The starting design is a nanobody (VHH) modelled against a largely helical surface of an ACB domain-containing protein.

Target sequence: MSEEISAQLKNEFNETSELAKSLPIGVTNQEKLQLYAHFKQANEGDINTDRPGMMDFAGKAKWDEWNKLKGMSKQAAMEKYIQVYKDLKAKYVKD

Starting nanobody: QVQLVESGGGSVQAGGSLRLSCAASGYTSSIDAIGWFRQAPGKEREGVAALHITRGKAYYADSVKGRFTVSLDNAKNTVYLQMNSLKPEDTALYYCAAVTLRFEGFELTQVKLYWGQGTQVTVSA

Backbone model:
């Protein structure tokens, strides 16, 4: 019932996700997984796929990070995604 | 760039224990996970255990859960597979593999898989 997301937040989220594509090489896989997980939570909500097999290393990593966010609203995930991006930009990109 | 050397294999009676080692050298900072695999004659290679190093998470095949434990010694760049309560069905050539993962856009993929030479484990009844 309270899932109304402002156009302003949606636009900022979409804009941020485009900017995230050009983060520098130094950003670690774990940091990118934080962006990935919040992106999935923002767009799809709670994890809705089966846990991947043990030999699917990339799948396991992605699944586990998204699963940690279970219960987070789509709005909160958008806000967190934007904040995670800003923190990474501040850490890795100099003006 | 990454080299893996397994050791610790051998023959043991059922119920016994062995500890396998997987020593990594070279560009080890690129390794995101270490997997243990095994292959018995005439069978497909199967995953046994995995350690996701940067996430600190271990996984086990159902057939070995509770009997095998994977661990890491960072100082030695070595992953161990402790194998307890061994059964004849555990007889196989055991390999470790090092996995490098990379994001391409929003997709995390496996980009490198490095294999060791393997170490034989034989469990007699």
């Amino acid at each position: 019932m309270s899932e109304e997301i402002s156009a302003q937040l949606k636009n900022e989220f979409n804009e941020t996700s485009e900017l995230a594509k050009s983060l520098p090489i130094g950003v670690t896989n774990q940091e990118k997984l934080q962006l990935y997980a919040h992106f999935k939570q923002a767009n799809e909500g709670d994890i809705n796929t089966d846990r991947p097999g043990m030999m699917d290393f990339a799948g396991k990593a992605k699944w586990d990070e998204w699963n940690k966010l279970k219960g987070m609203s789509k709005q909160a995930a958008m806000e967190k995604y934007i904040q995670v991006y800003k923190d990474l930009k501040a850490k890795y990109v100099k003006d | 760039q990454v080299q893996l050397v397994e050791s610790g294999g051998g023959s043991v009676q059922a119920g016994g224990s062995l500890r396998l080692s997987c020593a990594a050298s070279g560009y080890t900072s690129s390794i995101d996970a270490i997997g243990w695999f095994r292959q018995a004659p005439g069978k497909e290679r199967e995953g046994v255990a995995a350690l996701h190093i940067t996430r600190g998470k271990a996984y086990y095949a159902d057939s070995v859960k509770g009997r095998f434990t994977v661990s890491l010694d960072n100082a030695k760049n070595t992953v161990y597979l402790q194998m307890n309560s061994l059964k004849p069905e555990d007889t196989a050539l055991y390999y470790c593999a090092a996995v490098t993962l990379r994001f391409e856009g929003f997709e995390l993929t496996q980009v490198k898989l490095y294999w060791g030479q393997g170490t034989q484990v034989t469990v007699s009844a």

The binder surrounds target F57 with A33, F37, A50, H52, V99 and L101. Its CDR2 reaches target D64 through R55 and Y59, while CDR3 lays F103, F106 and L108 across the helices. Numbering is sequential along each chain and follows no antibody scheme. Nothing here was measured in a laboratory: structures and binding effects alike are computed.

L108I, in CDR3, is predicted to be deleterious. The leucine rests against target L33, A58 and K62, whereas the mutant cannot be placed reliably. Branching nearer the backbone may fit this spot poorly.

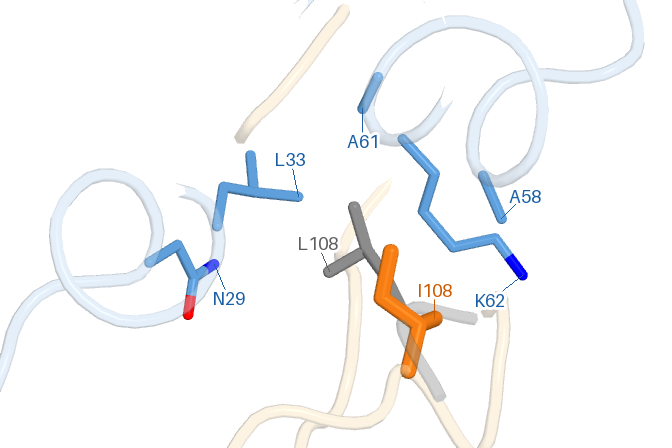
L108I near target L33, A58 and K62, with the old side chain gray, the new one orange and target residues blue. In every panel, a dashed line is a polar contact in that particular model; a bond that most other predictions lack is treated as absent in the text.

S29G, in CDR1, comes out behind in the prediction. The serine has no consistent target contact and the mutant's placement is uncertain, so contacts do not explain the result.

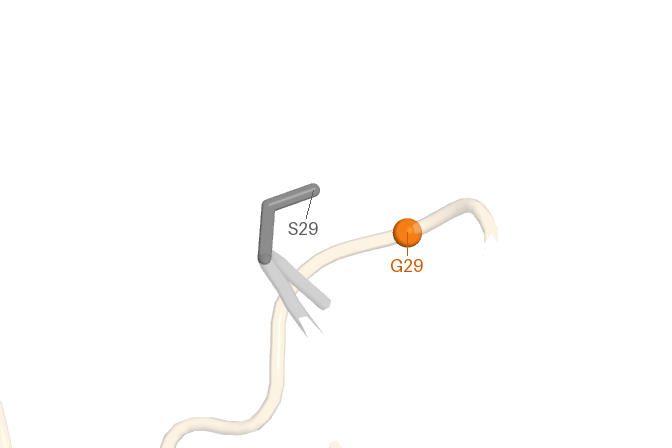
S29G laid onto the earlier pose, with no target residue close enough to draw.

With G35R, R55G and R102K, one mutation in each CDR, predicted binding is much weaker, and no dependable pose emerges. R55G removes a salt bridge to target D64, G35R adds bulk beside target F57, and R102K alters a residue that only grazes target N29. Their effects cannot be separated.

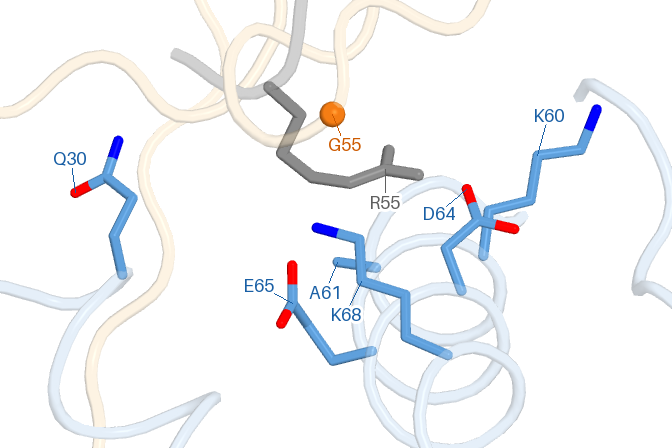
R55G near target A61, D64 and E65.

F106R, in CDR3, is expected to help, and this mutant becomes the parent sequence for what follows. Phenylalanine lies against target S17 and K21; arginine hydrogen-bonds to the S17 backbone and touches K21 and F39. Binder L108 also gains a backbone hydrogen bond to target K62. These additions seem to outweigh placing a positive charge near K21.

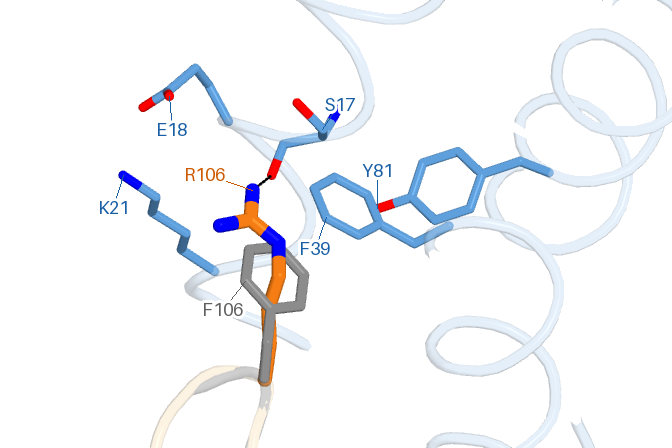
F106R among target S17, K21 and F39.

H52Y, in CDR2, is computed to be unfavorable. Tyrosine keeps the contact with target F57, adds K60 and hydrogen-bonds to the M54 backbone, but binder Y59 stops packing against target D64. That loss may offset the local gains.

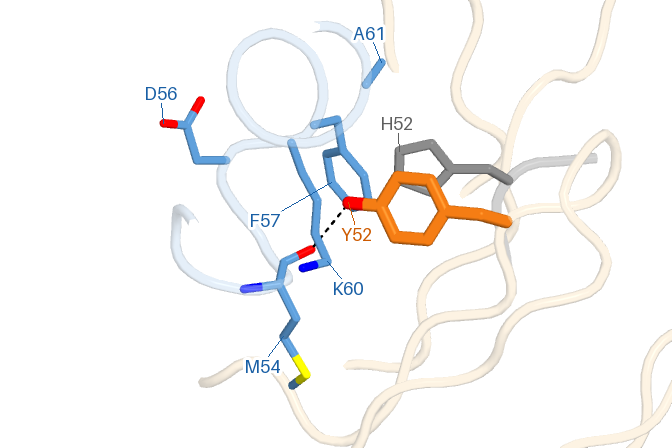
H52Y beside target M54, F57 and K60.

T100V, L101F and R106Y, all in CDR3, come out ahead in the prediction and enter the parent sequence. Y106 settles among target A20, K32, L35, Y36, F39 and Y81, hydrogen-bonding to Y81, and the like-charge pairing with K21 disappears. This largely nonpolar pocket plausibly suits a ring with a polar tip. Binder position 101 gains target A61 but loses its backbone hydrogen bond to N29, while position 100 still makes no stable contact. The salt bridge from binder E107 to target K62 is lost. Credit belongs to the three mutations together.

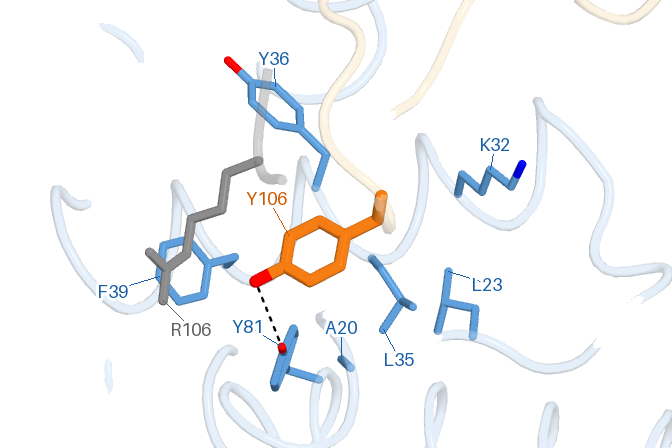
R106Y among target A20, Y36, F39 and Y81, with the old binder laid onto the new pose.

R55M and Y59S in CDR2, with G105H in CDR3, are expected to hurt badly. Methionine cannot keep arginine's salt bridges to target D64 and E65, and serine hydrogen-bonds to target K60 in place of D64. H105 only brushes the target, yet neighboring Y106 loses its hold on target Y81. Any of these changes could contribute.

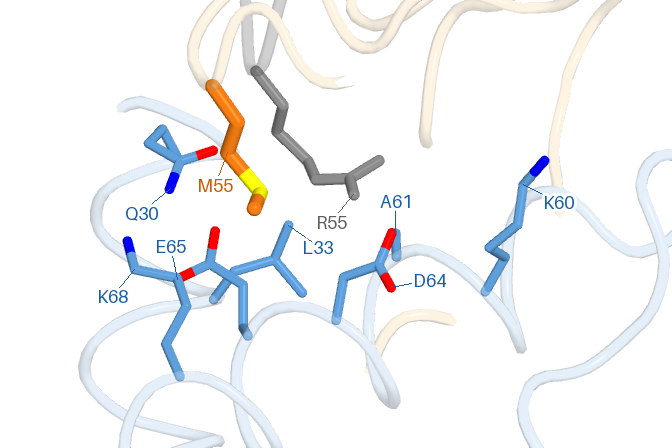
R55M near target A61, D64 and E65.

K57Q in CDR2, with Y106I and L108W, leaves predicted binding far weaker and the pose unresolved. Removing a positive charge near target R51 looks harmless, but isoleucine cannot hydrogen-bond to target Y81, and tryptophan may crowd target A58 and K62. These explanations remain tentative.

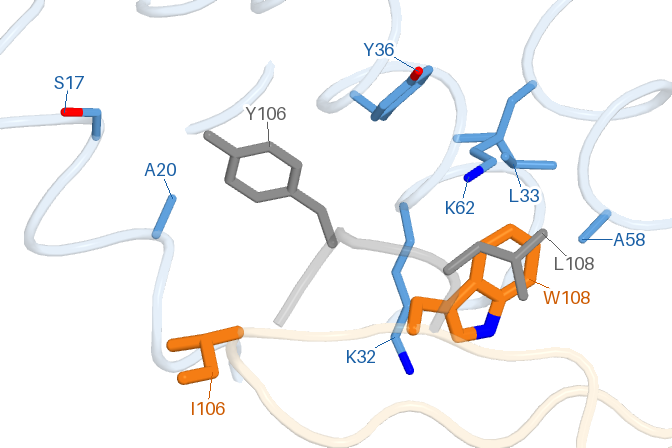
Y106I and L108W laid onto the earlier pose, near target Y36, A58 and K62.

H52Y, now made in the parent sequence carrying V100, F101 and Y106, is predicted to be beneficial and is kept. Histidine touches target F57, K60 and A61; tyrosine retains the first two and again hydrogen-bonds to the M54 backbone. Binder A50 and Y59 gain contacts with target M55 and M54, respectively. The Y59 packing against target D64 that this mutation cost earlier is already absent, which may explain the reversal.

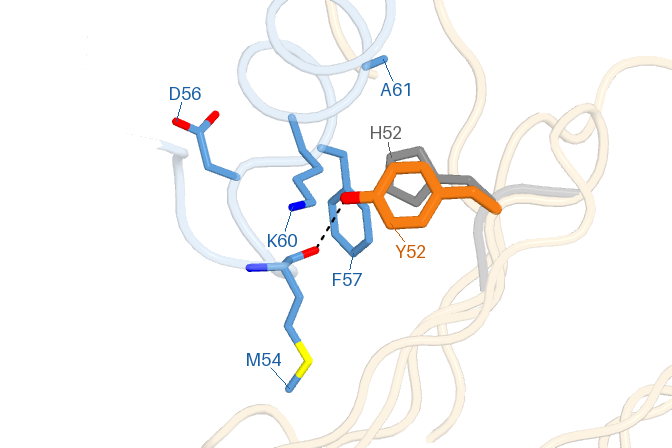
H52Y with target M54, F57, K60 and A61.

G105E comes out far behind in the prediction. Where glycine skims the surface, glutamate forms a salt bridge with target K21, but binder Y106 loses its contacts with target Y36 and Y81, hydrogen bond included. The new charge pair appears to be poor compensation for disturbing the pocket next door.

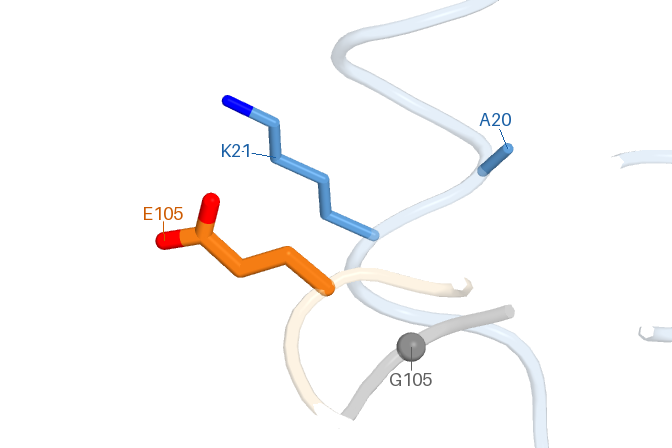
G105E beside target A20 and K21.

Y106G weakens predicted binding. Glycine vacates the pocket and gives up the hydrogen bond to target Y81, leaving only glancing contacts. Binder E107 and L108 recover polar contacts with target K62, which may soften the loss.

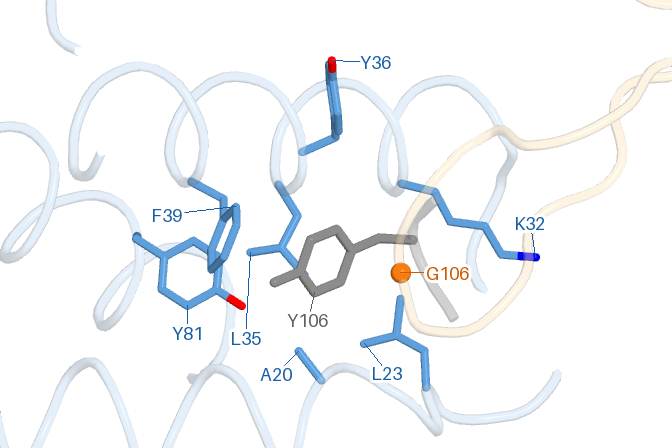
Y106G among target A20, Y36, F39 and Y81.

Y59V is computed to be unfavorable. Valine still touches target M54 but loses K60 and the hydrogen bond to D64, suggesting that tyrosine's reach and hydroxyl are useful here. Binder A50 also parts from target M55.

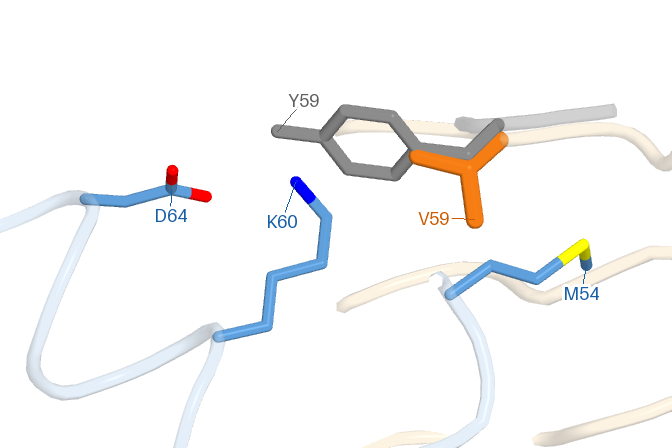
Y59V near target M54, K60 and D64.

F101I is predicted to be strongly deleterious. Phenylalanine sits against target F57 and A61, and the mutant has no trustworthy pose. Since leucine makes contacts here in earlier designs, isoleucine's branching may matter as well as the missing ring.

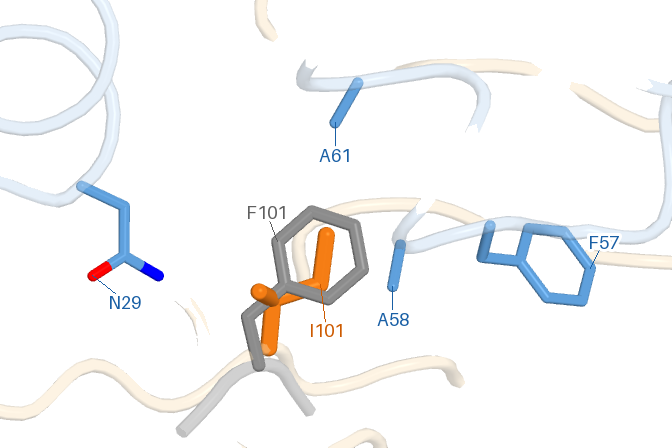
F101I beside target F57, A58 and A61.

Y59R, Y106W and L108P together make predicted binding much weaker. Arginine hydrogen-bonds to the backbone of target P52 but sits near the positive R51 and K60. Tryptophan occupies the pocket without reaching target Y81, and proline trades target A58 for L33 and Y36. Binder Y52 also loses its hydrogen bond to target M54, so no single cause stands out.

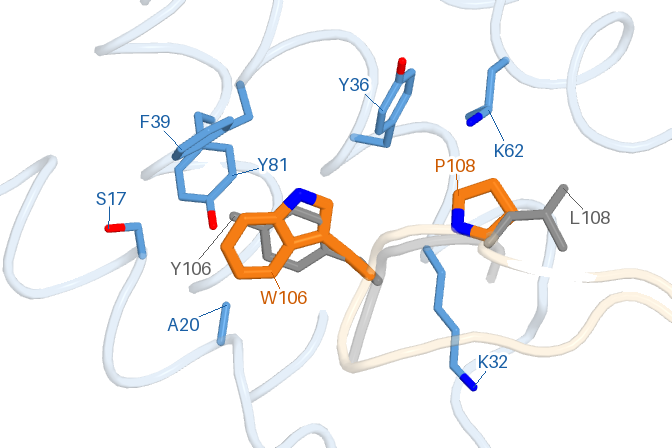
Y106W and L108P near target Y36, F39, K62 and Y81.

V99S, Y106F and L108I, all in CDR3, fall far behind in the prediction. Each keeps its packing partners, but phenylalanine lacks the hydroxyl that bonds to target Y81, and serine puts a polar group against target F57. Binder A50 and V111 lose contacts too. L108I is unfavorable alone in the starting design, so the hydroxyl cannot be assigned all the blame.

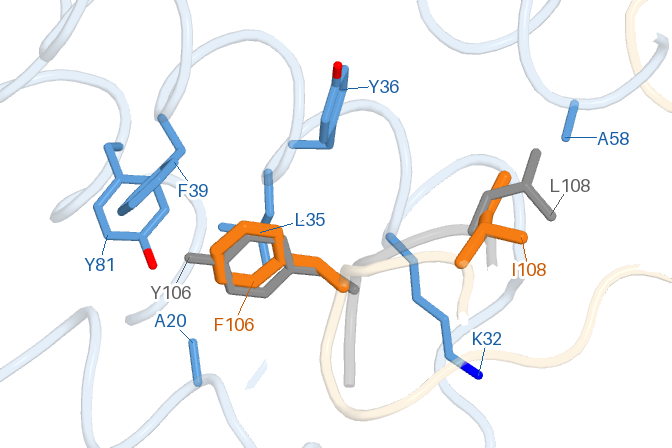
Y106F and L108I near target Y36, F39, A58 and Y81.

A50H, in CDR2, is expected to hurt considerably. Alanine touches target M55, whereas histidine reaches M54, F57 and K60. Binder A33 and Y52 both lose target F57, and Y52 loses its hydrogen bond to the M54 backbone. The larger side chain seems to displace well-seated neighbors.

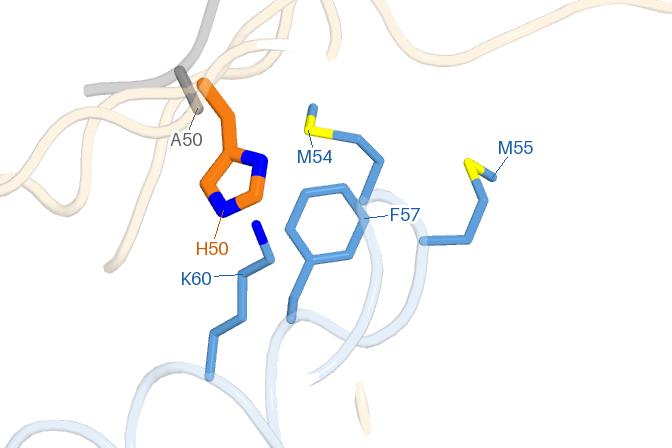
A50H among target M54, M55, F57 and K60.

Y106P is computed to be highly unfavorable. Of the pocket contacts, only a faint touch on target Y36 remains. Binder F101 and F103 gain backbone hydrogen bonds, but D32 loses target N29 and L108 loses target A58. Proline may reshape the loop as well as empty the pocket, which would explain why it fares worse than glycine.

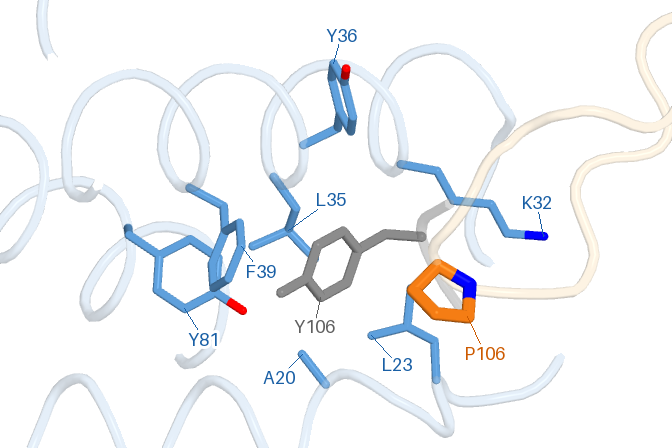
Y106P among target K32, Y36, F39 and Y81.

L113M, in CDR3, is predicted to be neutral, and the parent sequence keeps leucine. Both side chains lean on target F57, so either hydrophobic shape appears adequate.

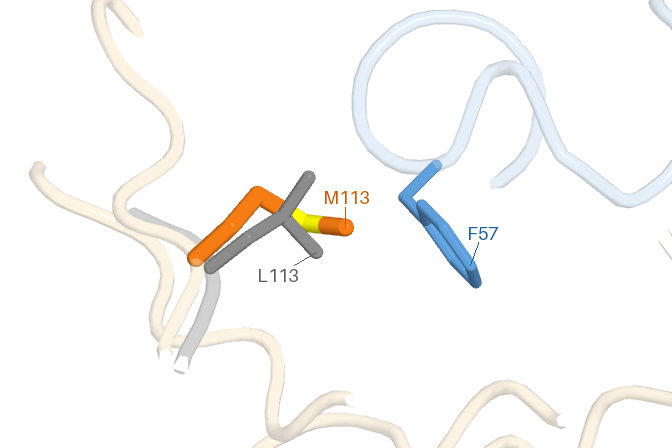
L113M beside target F57.

With L108F, predicted binding is far weaker. Leucine fits against target A58 and K62, while the mutant cannot be positioned with confidence. A rigid ring may be too bulky for this space.

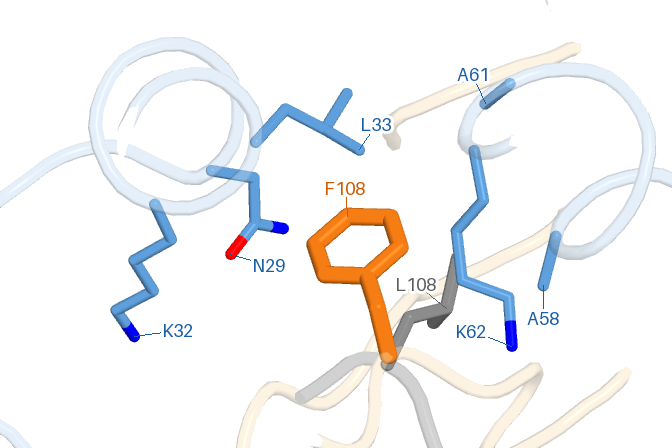
L108F near target L33, A58 and K62.

The best design overall carries H52Y, T100V, L101F and F106Y, the last reached by way of arginine. It comes out far ahead of the starting design in the prediction, and its interface is modelled with confidence.

Final nanobody: QVQLVESGGGSVQAGGSLRLSCAASGYTSSIDAIGWFRQAPGKEREGVAALYITRGKAYYADSVKGRFTVSLDNAKNTVYLQMNSLKPEDTALYYCAAVVFRFEGYELTQVKLYWGQGTQVTVSA

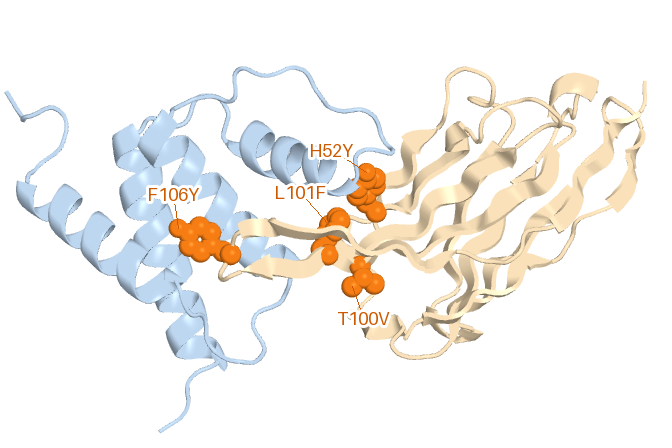
The whole final complex, with the target pale blue, the binder pale orange and side chains that differ from the start as orange spheres.

The predictions favor a binder that covers two nonpolar regions of this target. Around target F57 and the adjoining M54 and M55, they favor aromatic Y52 and F101 and a small residue at 50, in a patch completed by binder A33, F37, V99 and L113. Y52 helps only once the CDR3 mutations are present. In the pocket lined by target A20, L35, Y36, F39 and Y81, they favor tyrosine at binder position 106, which supplies both packing and a hydrogen bond, with glycine at 105 and leucine at 108 nearby.

The favored design also keeps polar links from binder D32 to target N29, R55 to E65 and Y59 to D64, although only Y59 is tested alone. The predictions argue against bulk at 50 or 105, shorter or branched replacements at 59 and 101, glycine or proline at 106, and every tested substitute for L108. They also tend to disfavor a new contact, even a salt bridge, when it unseats binder Y52 or Y106.